# Editing a nanobody against an Ancylostoma tissue metalloprotease inhibitor

Target, tissue metalloprotease inhibitor from Ancylostoma (possibly a single domain of it): MRVAIVFIACFAVAHACKCEKKPRPPLEKLLCQSQFVTHAKVTKKRIDGYFIYYDLEHKEVYKPKDRSIPIELFSWREKENCGVPDLEEGKEYLIGGKVTDYGDGDLVISVSRCDLLRNWTDVSGEEKKLLGTFKCENQS

Starting nanobody binder, numbered sequentially rather than by an antibody scheme: EVQLVESGGGVVQPGGSLRLSCVASRITIKNRIMAWYRQTPGNQRDWLATILDNGIGLYADSVKGRFTVSRDNAKNTVYLQMNSLRPEDTALYYCRDQLANYWGQGTLVTVSS

All structures and outcomes here are computed predictions, and none has been tested by experiment.

## Q98K

With the starting design as the reference, what happens when binder Q98, in CDR3, becomes lysine?

Prediction: The modelled interaction gets much weaker. Q98 rests against target F51, hydrogen-bonds to the backbone of target D48, and uses its own backbone to bond to target Y53. The mutant cannot be placed reliably on the target, which suggests that a longer, charged side chain fits poorly here.

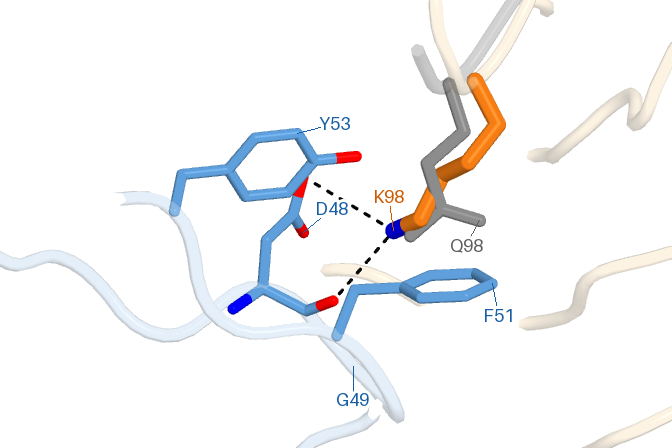
Q98K beside target D48, G49, F51 and Y53, with the old side chain in gray, the new one in orange and target residues in blue. Only one of the repeated predictions is pictured each time, with dashes for its possible hydrogen bonds; the text follows the consensus of the predictions, so the two can differ.

## N31Y

How does the binder fare with tyrosine in place of N31 in CDR1?

Prediction: Essentially nothing changes, and the reference stays. Asparagine only grazes target Y102, and tyrosine does the same, so the added ring appears to find nothing useful to pack against.

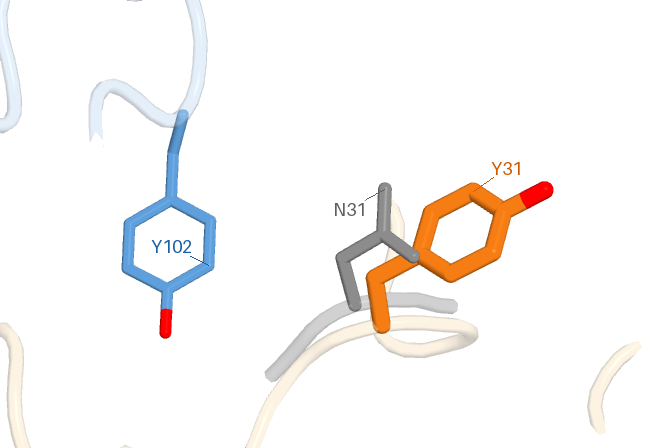
N31Y next to target Y102.

## N31S

What if binder N31 becomes a small serine?

Prediction: The modelled interaction stays about level, and the edit is not kept. Like asparagine, serine makes only glancing contact with target Y102. Elsewhere, binder Q98 loses its hydrogen bond to the backbone of target D48, at no evident cost.

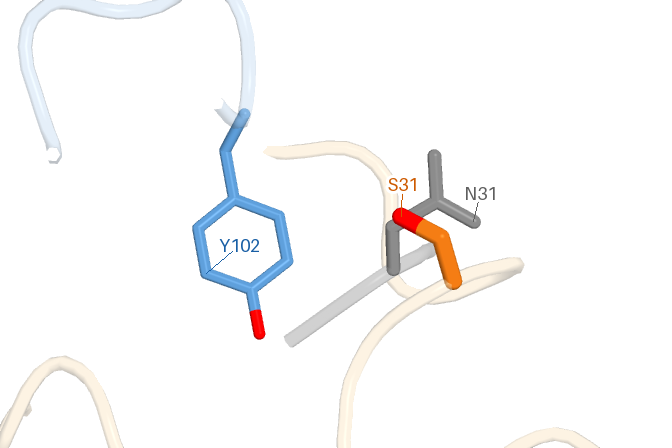
N31S next to target Y102.

## L58I

What comes of exchanging binder L58, in CDR2, for its isomer isoleucine?

Prediction: There is no clear gain or loss, so the reference stands. Both side chains lie against target Y50 and W76, and this aromatic surface seems to accept either shape. Binder Q98 adds a hydrogen bond to target Y53 and binder A100 settles against target D106, without shifting the outcome.

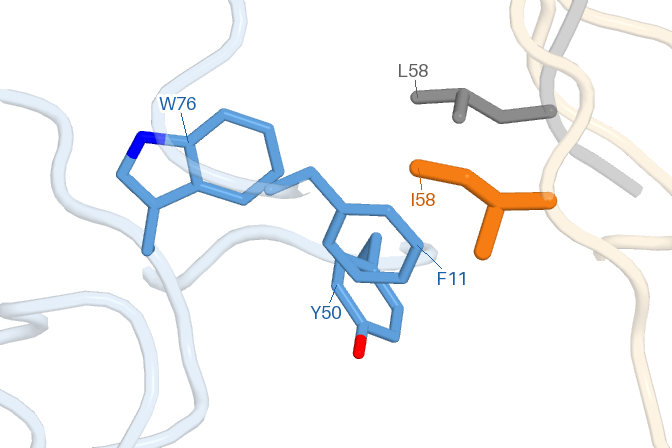
L58I with target F11, Y50 and W76.

## N31R

How does arginine do at binder position 31 in CDR1?

Prediction: The modelled interaction gets stronger. Where asparagine only brushes target Y102, arginine packs against it and hydrogen-bonds to the backbone of target D101. Its long, flexible chain, tipped with hydrogen-bond donors, probably allows contacts that tyrosine and serine miss. The N31R mutant becomes the reference.

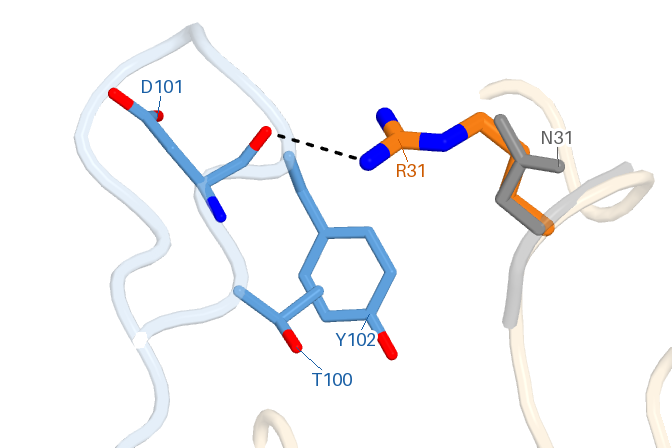
N31R with target T100, D101 and Y102.

## L99G

What is the effect of turning binder L99, in CDR3, into glycine?

Prediction: This is a large predicted loss. Leucine sits against a hydrophobic patch made of target F51, F74 and V108, whereas the mutant has no dependable modelled position. Removing the side chain probably leaves that patch uncovered and may also loosen the loop.

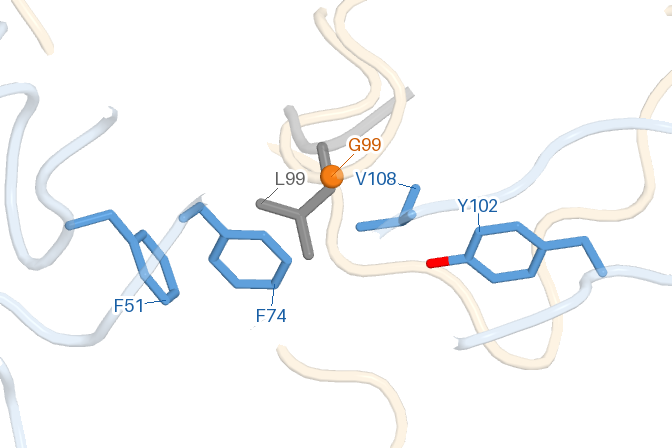
L99G with target F51, F74, Y102 and V108.

## L99I

And if binder L99 becomes isoleucine?

Prediction: The modelled interaction weakens. Isoleucine meets target F51, F74 and V108 just as leucine does, so the contacts do not explain the difference. One possibility is that branching right next to the backbone suits this part of CDR3 less well.

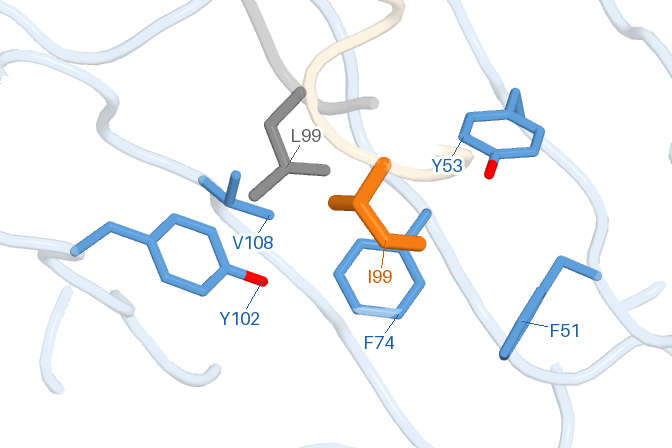
L99I with target F51, Y53, F74, Y102 and V108.

## R96Y

What follows when the binder's framework residue R96 becomes tyrosine?

Prediction: A large predicted loss follows. R96 forms a salt bridge with target D48, and with tyrosine no trustworthy arrangement of the complex emerges. A neutral ring cannot supply that charge pairing, which is the likely cause.

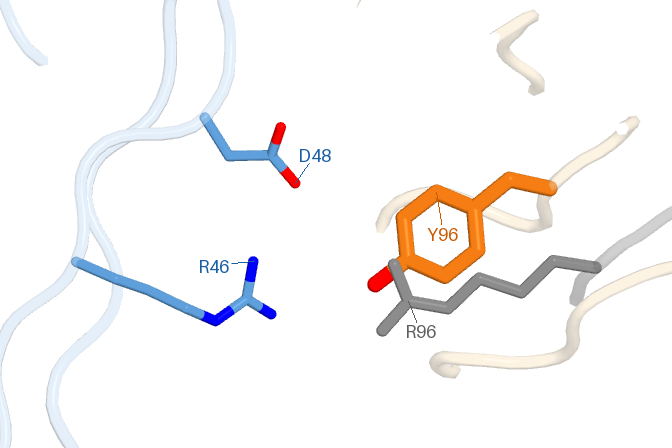
R96Y near target R46 and D48.

## R32S

How does the binder respond to serine in place of R32 in CDR1?

Prediction: The modelled interaction is far weaker. R32 lies along target Y102 and forms salt bridges with target D104 and D106. Serine has neither the reach nor the charge for this acidic stretch, which may be why the mutant's placement is uncertain.

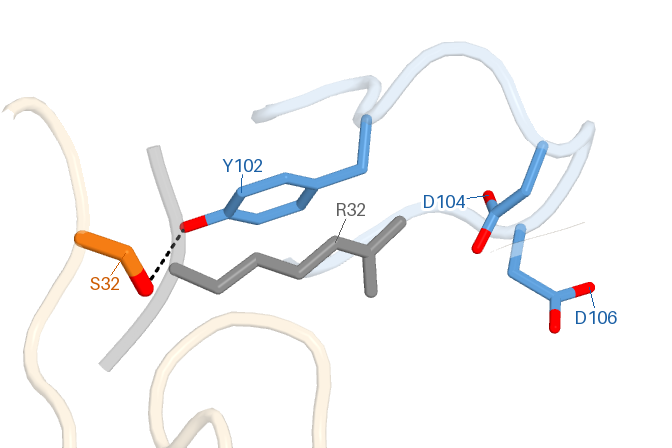
R32S with target Y102, D104 and D106.

## R32Y

What about tyrosine at binder position 32?

Prediction: Again the predicted loss is large, with no reliable docking. A ring could in principle replace arginine's packing against target Y102, but it cannot form the salt bridges to target D104 and D106. Taken with R32S, this suggests that size without positive charge is not enough.

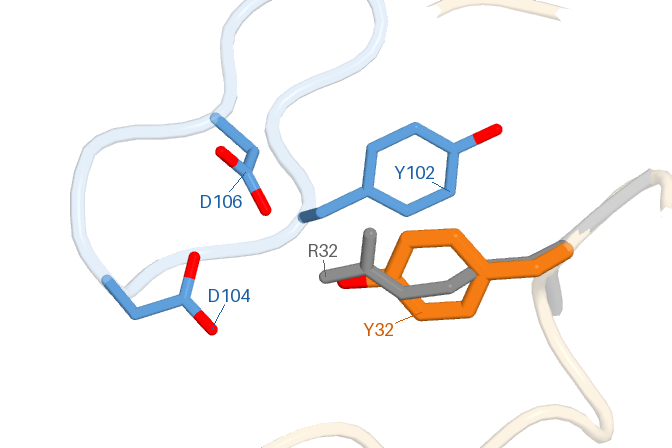
R32Y laid onto the reference's pose, with target Y102, D104 and D106.

## I33R

What happens when binder I33, in CDR1, becomes arginine?

Prediction: Predicted binding falls sharply. Isoleucine presses against the ring of target F51, while the mutant's position is too uncertain to assign contacts. Burying a charged group against a nonpolar surface is costly, and that is a plausible reason here.

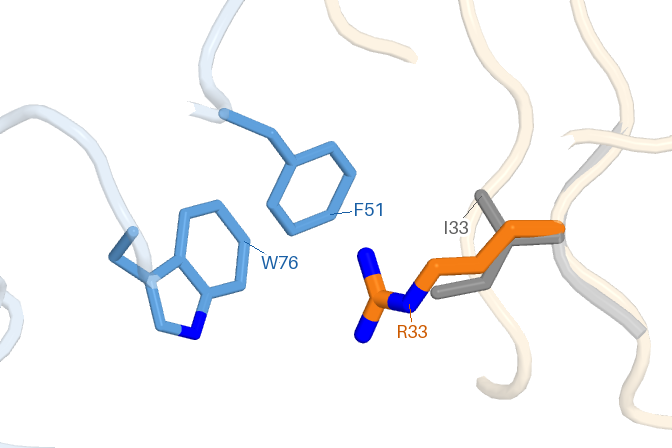
I33R laid onto the reference's pose, with target F51 and W76.

## A100F

The reference still carries only N31R. What does phenylalanine do in place of binder A100 in CDR3?

Prediction: It brings a predicted gain. Alanine hardly reaches target D106, whereas phenylalanine packs against target Y102, D106, L107 and V108, apparently filling unused space. Binder R32 also gains a hydrogen bond to the backbone of target Y102 and packing against target D106, and binder L99 now meets target Y102. N31R/A100F becomes the reference.

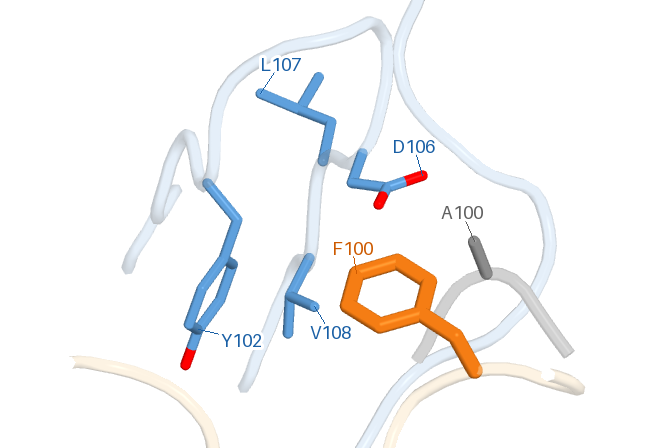
A100F with target Y102, D106, L107 and V108.

## L99T

On this reference, how does threonine fare at binder position 99?

Prediction: The modelled interaction gets much weaker. Leucine here contacts target F7, F51, F74, Y102 and V108, of which threonine keeps only V108. Binder R32 also loses its bond to the backbone of target Y102. Threonine branches next to the backbone, as isoleucine does, and seems to give up packing with nothing in return.

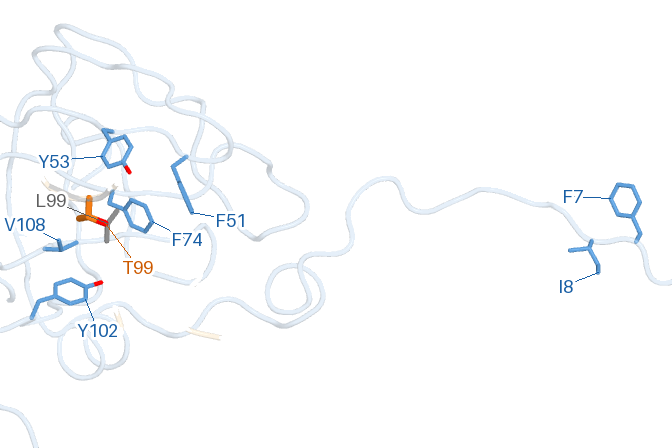
L99T with target F7, I8, F51, Y53, F74, Y102 and V108.

## Q98L

What results from replacing binder Q98 in CDR3 with leucine?

Prediction: The result is a large predicted loss. Leucine still touches target F51, but the hydrogen bonds to target D48 and Y53 disappear, as does the one from binder R31 to target D101. Since lysine also does badly, the site appears to prefer a neutral, polar amide.

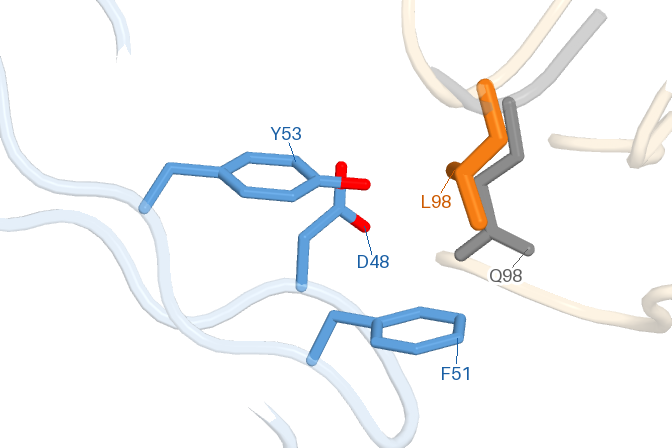
Q98L with target D48, F51 and Y53.

## L52Q

How does glutamine do in place of binder L52 in CDR2?

Prediction: The modelled interaction weakens greatly. Both residues lie against target W76, so the contacts alone do not account for this. A polar amide may be a poorer partner for that ring, shedding water without gaining a hydrogen bond to the target.

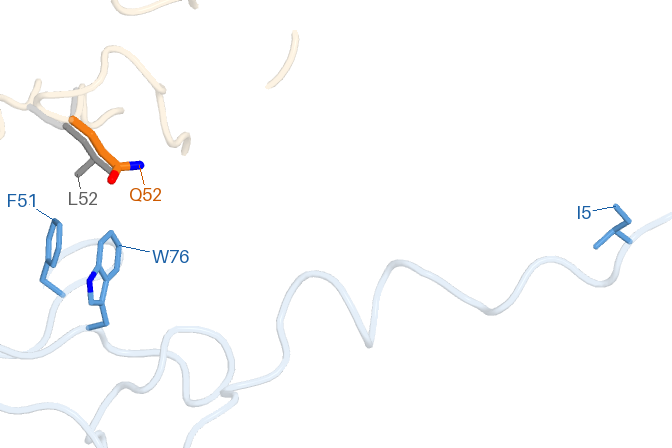
L52Q with target I5, F51 and W76.

## L99D

What if binder L99 becomes aspartate?

Prediction: This is a predicted loss. Aspartate hydrogen-bonds to target Y53 but retains only target V108 among leucine's packing partners. Elsewhere, binder R32 trades its bond to the backbone of target Y102 for a salt bridge with target D104. Target F51 gains contact with binder L52 and loses it with binder Q98, while binder F100 parts from target L107. The new contacts probably cannot repay the lost packing and the cost of a charge in a largely nonpolar patch.

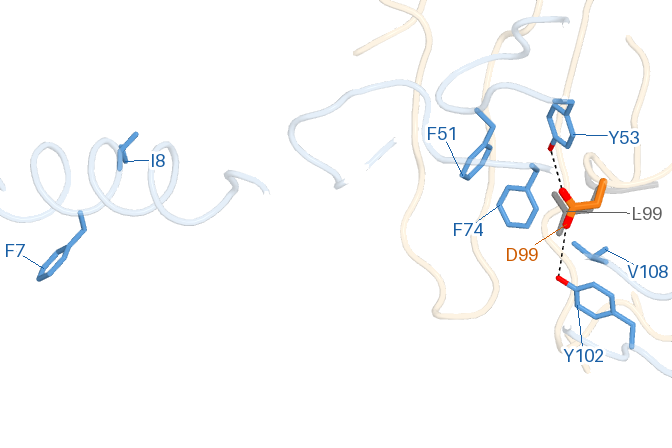
L99D with target F7, I8, F51, Y53, F74, Y102 and V108.

## L99N

What if binder L99 becomes asparagine?

Prediction: The modelled interaction strengthens. Asparagine hydrogen-bonds to target Y53 and stays against target F74 and V108, though it gives up leucine's other contacts. The backbone of binder R31 now bonds to target Y102, and binder L52 reaches target F51. Binder R32 loses its bond to the backbone of target Y102 and its packing against target D106.

Aspartate has nearly the same shape and also bonds to target Y53, so asparagine's advantage plausibly lies in making that bond without a charge. N31R/L99N/A100F becomes the reference.

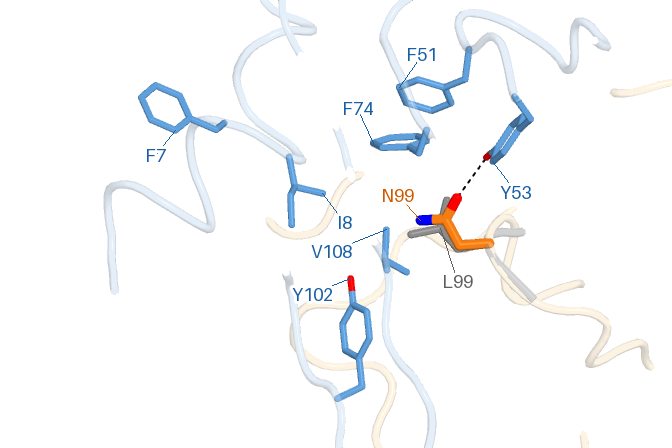
L99N with target F7, I8, F51, Y53, F74, Y102 and V108.

## F100K

What does lysine do in place of binder F100 in CDR3?

Prediction: It causes a large predicted loss, and the reference stays. Lysine packs and forms a salt bridge with target D106 and bonds to the backbone of target L107, but the ring's packing against target Y102, L107 and V108 is gone.

Binder R32 gains a salt bridge with target D104, and binder Q98 shifts its bond from the backbone to the side chain of target D48. Binder R31 loses its backbone bond to target Y102, and binder L52 leaves target F51. Broad aromatic packing seems to be worth more here than added polar contacts.

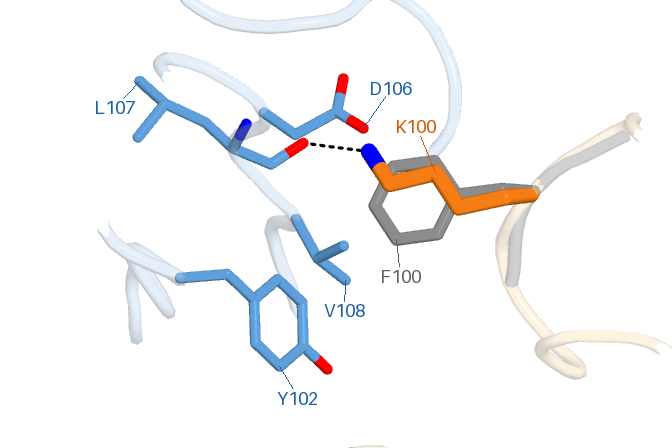
F100K with target Y102, D106, L107 and V108.

## N31R/L99N/A100F

The best design overall carries these three edits. Its modelled interaction is much stronger than that of the starting design, and its interface is predicted with confidence.

Final sequence: EVQLVESGGGVVQPGGSLRLSCVASRITIKRRIMAWYRQTPGNQRDWLATILDNGIGLYADSVKGRFTVSRDNAKNTVYLQMNSLRPEDTALYYCRDQNFNYWGQGTLVTVSS

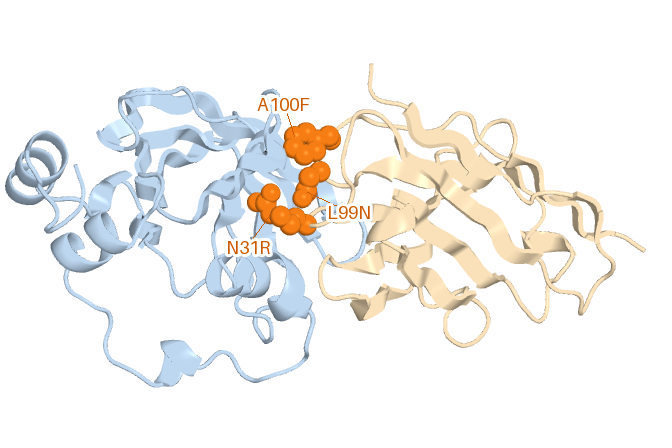
The whole final complex, with the target in pale blue, the binder in pale orange and the side chains changed by N31R/L99N/A100F as orange spheres.

## What this target wants from a binder

The predictions favor arginines that pair with the target's aspartates: binder R96 with target D48, and binder R32 with target D106 and sometimes D104. Binder Y37 adds a hydrogen bond to target D48, and the binder's own Y102 adds one to target D106, though neither tyrosine is tested by an edit. At binder position 31, arginine is preferred, probably because it reaches target Y102 and the backbone of target D101.

They also favor hydrophobic cover for the target's aromatic surface. Binder I33, W47, L52 and L58 together meet target Y50, F51, F74 and W76, and isoleucine serves about equally well at binder position 58. In CDR3, the preferred pattern is two neutral amides and a ring: Q98 bonding to the backbone of target D48, N99 bonding to target Y53, and F100 spanning target Y102, D106, L107 and V108.

In the binder, the predictions argue against removing the charge at 32 or 96, putting arginine at 33 or glutamine at 52, replacing Q98 with lysine or leucine, and trading F100 for lysine. At position 99, glycine, isoleucine, threonine and aspartate all fall short of leucine, and only asparagine, among the residues tried, improves on it.